# Mutations in a minibinder against a SnoaL-like domain-containing protein

The target was a SnoaL-like domain-containing protein.

Target sequence: MIQPIPAVLAAAAQATLAAWHAMQQSGDLDALDTLFAENVVFRSPVAHTPYPGRAATVLVLRTVNTVFEDFRYHRGFATDDGASVVLEFSASVAGRSLKGIDMIRFDAEGKIAEFEVMVRPATGLQALGAAMGAKLGDQVGSLKAGA

Starting binder sequence: QSLRERIESARQYLRENGVELSPAEKYAFDALEDYANGNRSPKYEAFFEFFRDNPDYFPSLYRSLKRRARELQ

Here is the predicted structure of the unmutated complex.
């Protein structure tokens, strides 16, 4: 299984990313919240408005884990300052294949401070949006508004 | 050299050069050490398959910390 950790990343970011990969590989997401800054911002590939805060981010990421089938990472790219990574992925949702990226920024302590997802093609994105809407329901509005 | 020996050397080098580990870095080193010693502590169990599949993880982590040590000079 490919689990990219670009070597240019700061050590704290590398440590957090290793934990992310370990949790994804094991399927045990109970400690997922420990990887995120309290004020993290999650940007979904579907909604315009970001999800502010750790609780909202963790809920969305745990939920999408139940939606993706055959999820795999491929390439990883990092910024020269060692603070950000882009992880290429592939998956299926309701029989529709898709590719995407997880664009992640780490703070100075290595906590995830931004997590942005982009997906193609349009039919895959539509399938992802529908599945996520069905599982999150009205929580989407509450998460964005209050956070 | 064994992974255990490399981890011990890394800890000594970092200590001698005044490098303090962040909580995330300390947790990573503790988990790696547990793995290298053949322990199966439940709190690190999720990492053991990852460490086995990613032998370059420790060298990469250590290289980044050595970079930090040089910047402190």
């Amino acid at each position: 299984m490919i689990q990219p950790i670009p070597a240019v990343l700061a050590a704290a970011a590398q440590a957090t990313l290793a934990a992310w990969h370990a949790m994804q590989q094991s399927g045990d997401l109970d400690a997922l919240d420990t990887l995120f800054a309290e004020n993290v911002v999650f940007r979904s590939p579907v909604a315009h408005t970001p999800y502010p805060g750790r609780a909202a981010t963790v809920l969305v990421l745990r939920t999408v884990n139940t939606v993706f089938e055959d999820f795999r990472y491929h390439r990883g790219f990092a910024t020269d300052d060692g603070a950000s990574v882009v992880l290429e992925f592939s998956a299926s949702v309701a029989g529709r294949s898709l590719k995407g990226i997880d664009m992640i920024r780490f703070d100075a302590e290595g906590k995830i401070a931004e997590f942005e997802v982009m997906v193609r093609p349009a039919t895959g994105l539509q399938a992802l949006g529908a599945a996520m809407g069905a599982k999150l329901g009205d929580q989407v509005g509450s998460l964005k508004a209050g956070a | 050299q064994s992974l255990r020996e490399r981890i011990e050397s890394a800890r000594q080098y970092l200590r001698e050069n005044g490098v303090e580990l962040s909580p995330a870095e300390k947790y990573a080193f503790d988990a790696l050490e547990d793995y290298a010693n053949g322990n199966r502590s439940p709190k690190y169990e999720a990492f053991f398959e990852f460490f086995r599949d990613n032998p370059d993880y420790f060298p990469s982590l250590y290289r980044s910390l050595k970079r930090r040590a040089r910047e402190l000079q």

None of these binders was made or assayed, so every structure and every effect on binding is a prediction.

## p.Glu49Gln

The first mutation, p.Glu49Gln, was expected to hurt binding severely relative to the starting design. Glu49, in binder helix 3, had lain against target Gln25 and hydrogen-bonded to it. Glutamine kept the size but removed the charge. The variant had no reliable bound structure, so the cause remained unclear.

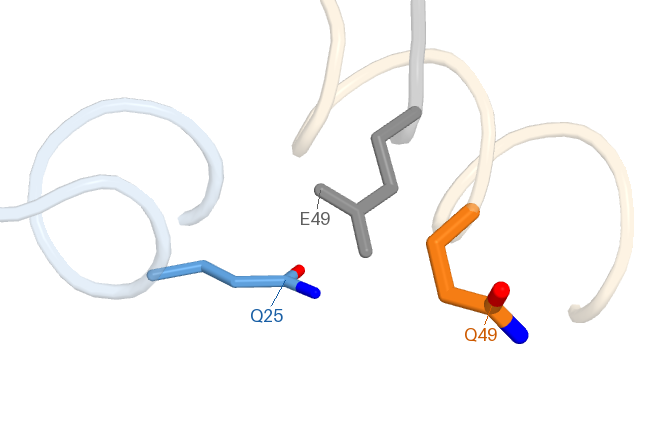
Close-up of p.Glu49Gln, with the old side chain gray, the new one orange and target Gln25 blue. The close-ups each come from a single predicted structure, whose polar contacts are dashed; only those that persist from model to model count as bonds in the text.

## p.Glu25Ser + p.Ser60Asp

Also made from the starting design, p.Glu25Ser + p.Ser60Asp was expected to hurt greatly. Glu25 in binder helix 2 had touched target Ala11 and Ala12 and hydrogen-bonded to the Ala12 backbone, while Ser60 in helix 4 had bonded to target Gln14. The variant could not be placed with confidence. Serine may have been too short to replace Glu25, but the two effects were not separated.

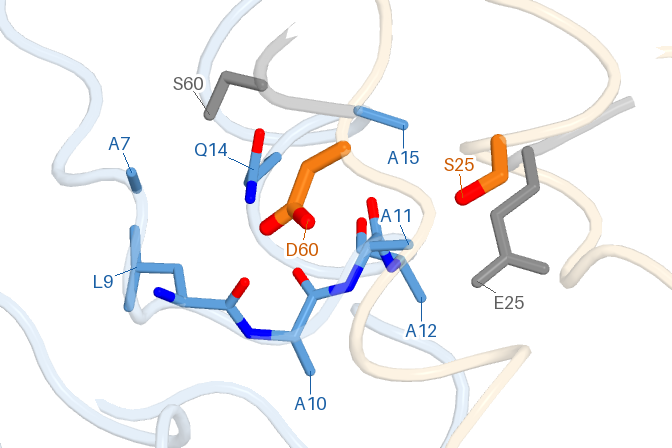
The p.Glu25Ser + p.Ser60Asp variant laid onto the earlier pose, near target Ala11, Ala12 and Gln14.

## p.Ser64Glu

In binder helix 4, p.Ser64Glu was expected to hurt badly. Ser64 had rested on target Ala11 and hydrogen-bonded to its backbone. No dependable complex emerged with glutamate, which is longer and lacks a hydroxyl donor, and so probably fitted poorly this near the target's main chain.

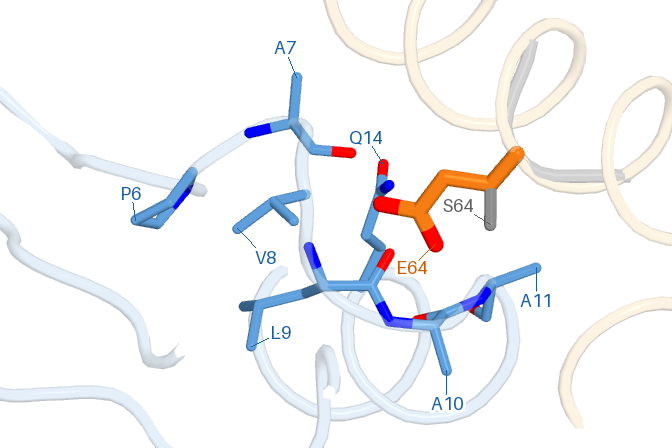
The p.Ser64Glu variant laid onto the earlier pose, beside target Pro6 through Ala11 and Gln14.

## p.Phe50Leu

The helix 3 mutation p.Phe50Leu was expected to hurt substantially. Binder Phe50 had spread across target Gln3, Ile5, Ala18, His21 and Ala22, linking the N-terminal loop to the helix face. With leucine, the binding mode was uncertain. The smaller, branched side chain presumably could not cover the same surface as the ring.

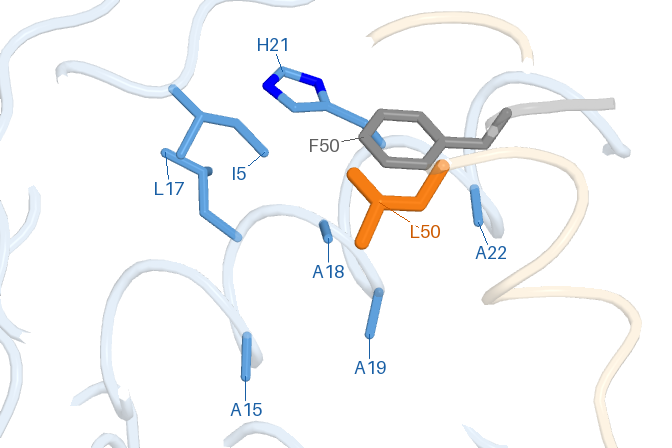
The p.Phe50Leu variant laid onto the earlier pose, among target Ile5, Ala18, His21 and Ala22.

## p.Ala46Pro

The mutation p.Ala46Pro was expected to help, and this variant became the best design so far. Ala46 in binder helix 3 had only grazed target Ala22 and Ser26, whereas proline settled against Asp28 in a target loop. Its ring may have supplied useful surface, or its restricted backbone may have adjusted the helix favorably.

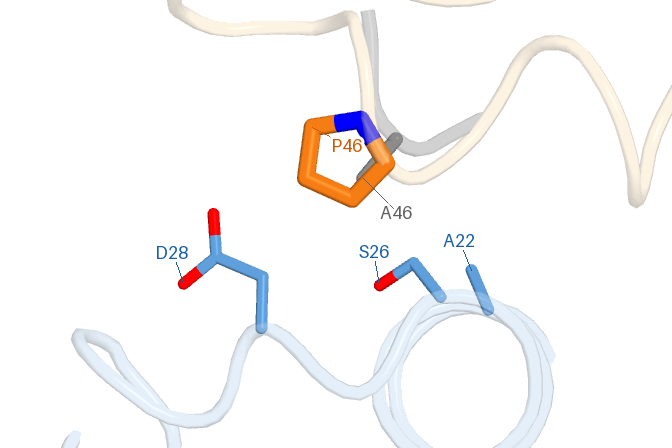
Close-up of p.Ala46Pro with target Ala22, Ser26 and Asp28.

## p.Pro46Leu + p.Glu49Gln

Compared with the Pro46 design, p.Pro46Leu + p.Glu49Gln was expected to hurt heavily. The pair replaced the binder residues touching target Asp28 and Gln25, and yielded no trustworthy arrangement of the chains. Leucine may have been a poor substitute for the compact, rigid proline, although this variant alone could not assign the loss.

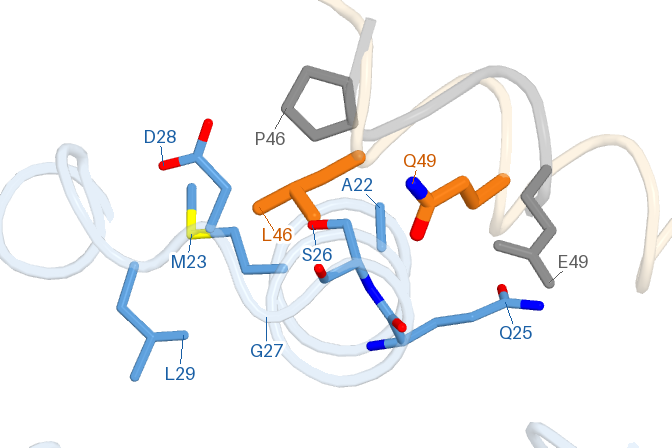
The p.Pro46Leu + p.Glu49Gln variant laid onto the earlier pose, near target Ala22, Gln25 and Asp28.

## p.Pro46Lys + p.Ser64Asp

Together, p.Pro46Lys + p.Ser64Asp were expected to hurt sharply. Binder Pro46 had met target Asp28, and binder Ser64 the backbone of target Ala11. Lysine could in principle pair with Asp28, but there was no credible complex to support that. Losing the proline ring, exchanging a hydroxyl for a carboxylate, or both could have been responsible.

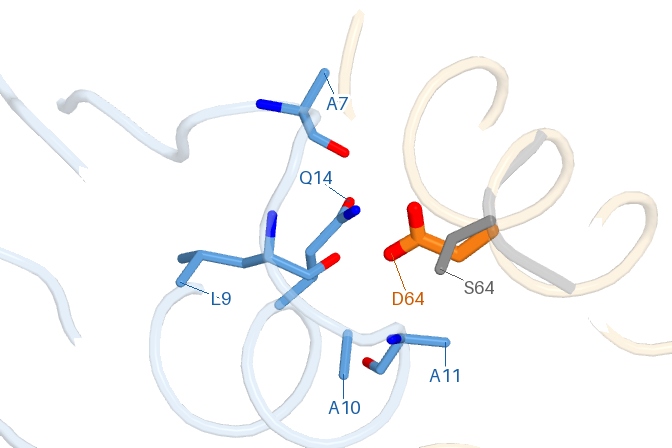
Close-up of p.Ser64Asp, with the variant laid onto the earlier pose near target Ala10, Ala11 and Gln14.

## p.Glu49Ser + p.Arg68Val

The combination p.Glu49Ser + p.Arg68Val was expected to hurt a great deal. Binder Glu49 had engaged target Gln25, while Arg68 in helix 4 had merely brushed target Ala11 and Ala12. The new contacts could not be established. Serine may have fallen short of Gln25, and valine, a weak helix former, may have added its own cost.

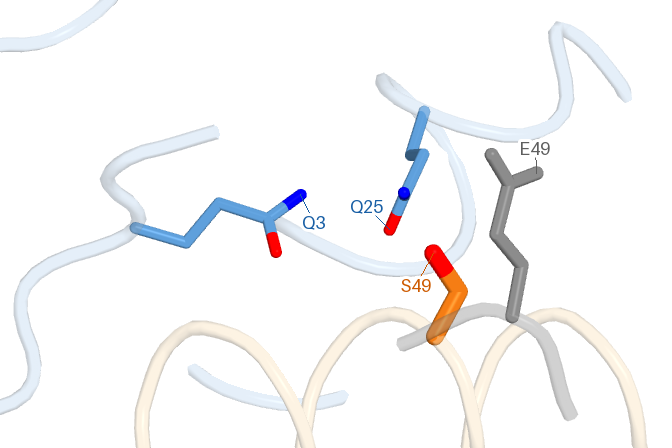
Close-up of p.Glu49Ser, with the variant laid onto the earlier pose near target Gln3 and Gln25.

## p.Ser64Glu

With Pro46 present, p.Ser64Glu was expected to hurt severely. The binder gave up the serine that bonded to the backbone of target Ala11 and had no well-defined position. The gain at position 46 apparently did not make room for a long, charged residue here.

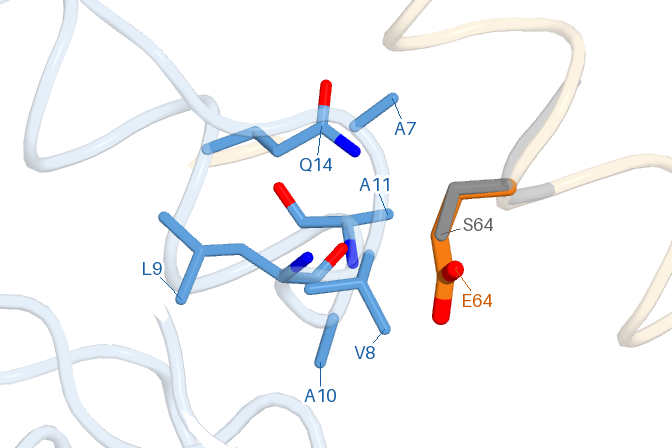
The p.Ser64Glu variant laid onto the earlier pose, beside target Ala7 through Ala11 and Gln14.

## p.Glu49Gln

Added alone to the Pro46 design, p.Glu49Gln was expected to help, and it was carried forward. Binder Gln49 still lay against target Gln25, though without glutamate's hydrogen bond, so the contacts did not explain the gain. The same mutation had fared very poorly alongside Ala46 or Leu46, suggesting that its value depended on the proline about one helical turn away.

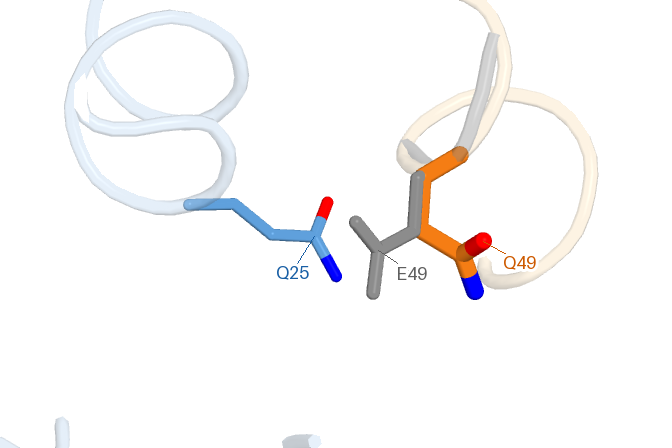
Close-up of p.Glu49Gln with target Gln25.

## p.Leu61Ser

In the best design so far, now carrying Pro46 and Gln49, p.Leu61Ser was expected to hurt greatly. Leu61 in binder helix 4 had covered target Ala11 and hydrogen-bonded through its backbone to target Gln14. No convincing complex was obtained. Because serine retains the same backbone groups, the loss of nonpolar bulk was the likelier cause.

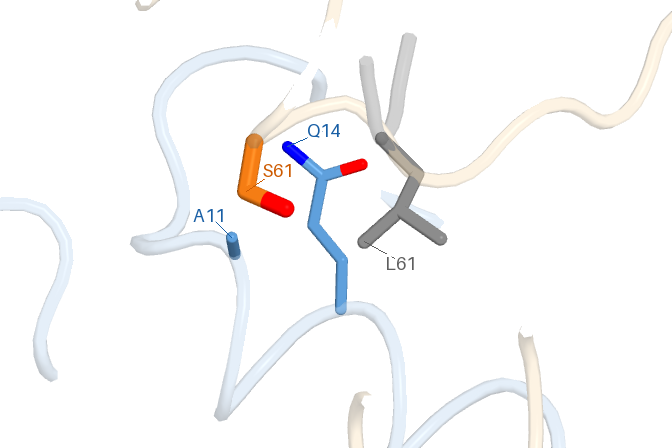
The p.Leu61Ser variant laid onto the earlier pose, beside target Ala11 and Gln14.

## p.Glu25Asp

Shortening a side chain by p.Glu25Asp was expected to hurt badly. Binder Glu25 had lain along target Ala11 and Ala12 and bonded to the Ala12 backbone, whereas the aspartate variant could not be reliably positioned. The charge was unchanged, so reach seemed to matter, consistent with the earlier variant that had serine here.

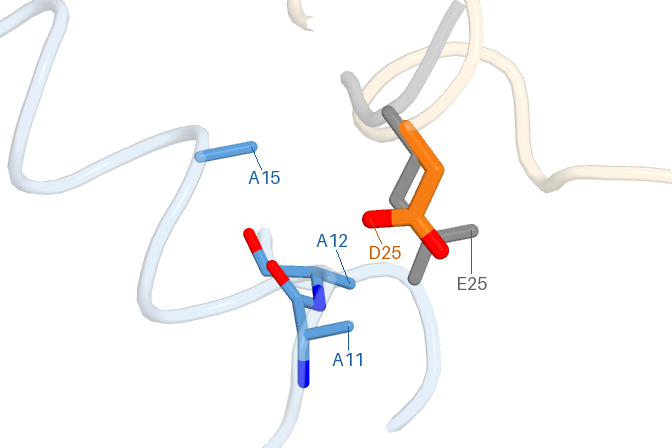
The p.Glu25Asp variant laid onto the earlier pose, near target Ala11, Ala12 and Ala15.

## p.Tyr27Leu + p.Ser60Asn

The pair p.Tyr27Leu + p.Ser60Asn was expected to help, and both mutations joined the best design so far. Position 27 in binder helix 2 made no lasting target contact with either side chain. Binder position 60 traded a hydrogen bond to target Gln14 for packing against target Ala7, while binder Pro46 lost a contact it had by then with target Ala22. Asparagine may have suited the target loop, or leucine the binder's own fold, but neither was tried alone.

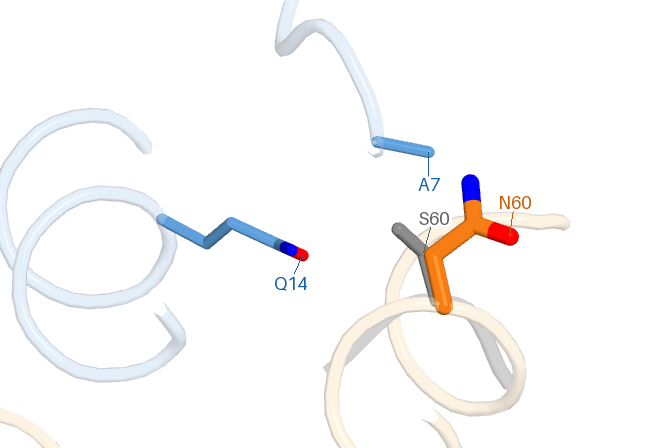
Close-up of p.Ser60Asn with target Ala7 and Gln14.

## p.Glu45Ala + p.Ser64Glu

Against that updated design, p.Glu45Ala + p.Ser64Glu was expected to hurt heavily. Glu45 in binder helix 3 had no persistent target partner, whereas binder Ser64 had held the backbone of target Ala11. The bound arrangement was unresolved. Earlier variants pointed to Glu64 as the cause, although a contribution from Ala45 remained possible.

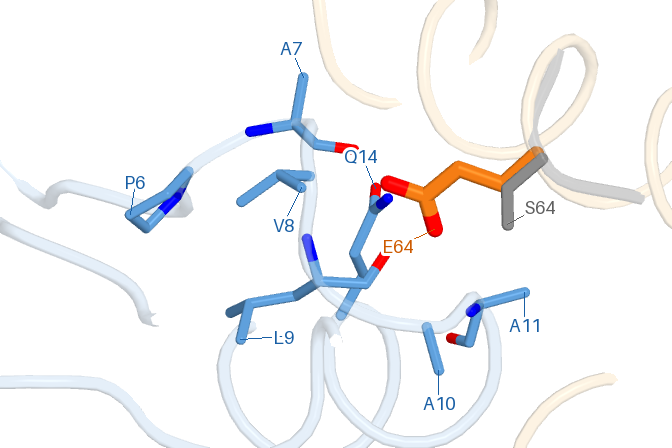
Close-up of p.Ser64Glu, with the variant laid onto the earlier pose near target Pro6 through Ala11 and Gln14.

## p.Ser64Glu

On its own in the same design, p.Ser64Glu was expected to hurt sharply. This time the contacts could be read: binder Glu64 still touched target Ala11, but the backbone hydrogen bond was gone. Binder Pro46 also regained contact with target Ala22. This supported the inference that the position needed serine's small hydrogen-bonding side chain as well as contact.

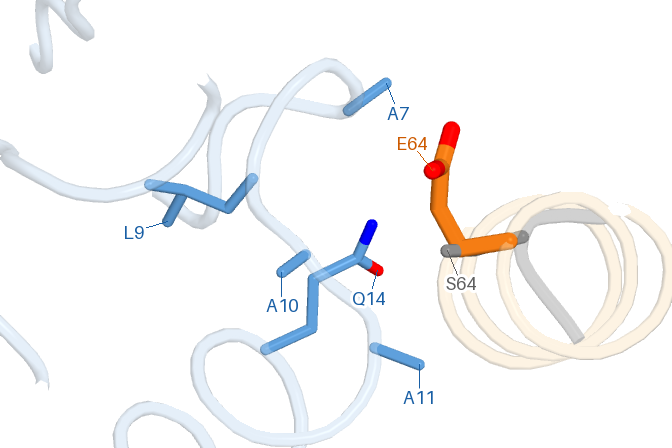
Close-up of p.Ser64Glu with target Ala7, Leu9, Ala10, Ala11 and Gln14.

## p.Pro23Phe

In binder helix 2, p.Pro23Phe was expected to hurt severely. Pro23 had made no stable target contact, whereas phenylalanine reached target Thr34, and binder Pro46 again met target Ala22. These added contacts did not explain the loss. Proline may have helped shape the helix, or the bulky ring may have shifted the binder unfavorably.

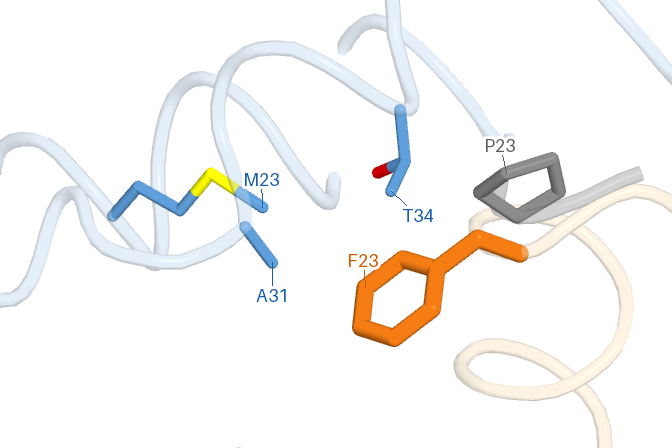
Close-up of p.Pro23Phe, with the old binder laid onto the new pose near target Met23, Ala31 and Thr34.

## p.Tyr27Leu + p.Ala46Pro + p.Glu49Gln + p.Ser60Asn

The best design overall carried p.Tyr27Leu + p.Ala46Pro + p.Glu49Gln + p.Ser60Asn. Together these mutations were expected to help greatly relative to the start, and the interface was predicted with confidence.

Final binder sequence: QSLRERIESARQYLRENGVELSPAEKLAFDALEDYANGNRSPKYEPFFQFFRDNPDYFPNLYRSLKRRARELQ

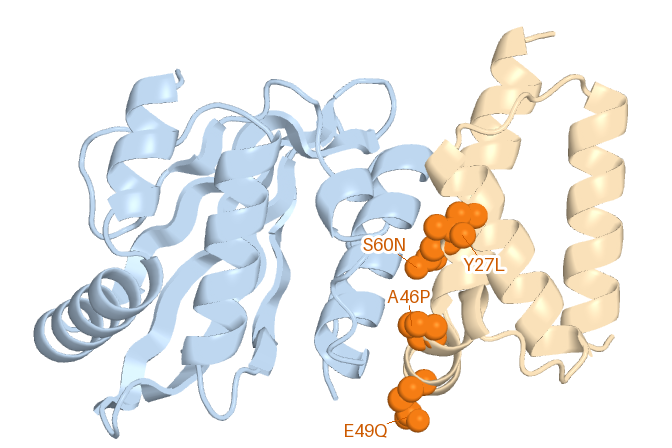
The whole final complex, with the target pale blue, the binder pale orange and side chains that differ from the start as orange spheres.

## What the predictions favored

The predictions favored nonpolar cover for the target's alanine-rich helix and neighboring loop. Binder Phe50 spanned target Gln3, Ile5, Ala18, His21 and Ala22, and binder Leu61 covered target Ala11; these positions appeared to need an aromatic ring and hydrophobic bulk, respectively. Binder Ala24, Phe47, Tyr57 and Leu65 completed the packing, and Asp53 and Asn54 bonded to target Gln25 and Gln3, but none of these was varied.

Hydrogen bonds to the target backbone seemed to require exact reach: a long glutamate at binder position 25 for Ala12, and a small serine at 64 for Ala11. Near target Asp28 and Gln25, the predictions favored binder Pro46, and Gln49 only in its company. Binder Asn60, against target Ala7, was favored jointly with Leu27.

The changes to avoid, by these predictions, were smaller side chains at binder positions 25, 50 and 61, an acidic residue at 64 and phenylalanine at 23. Leucine or lysine at 46, serine at 49 and aspartate at 60 were also disfavored, although each was seen only alongside another mutation.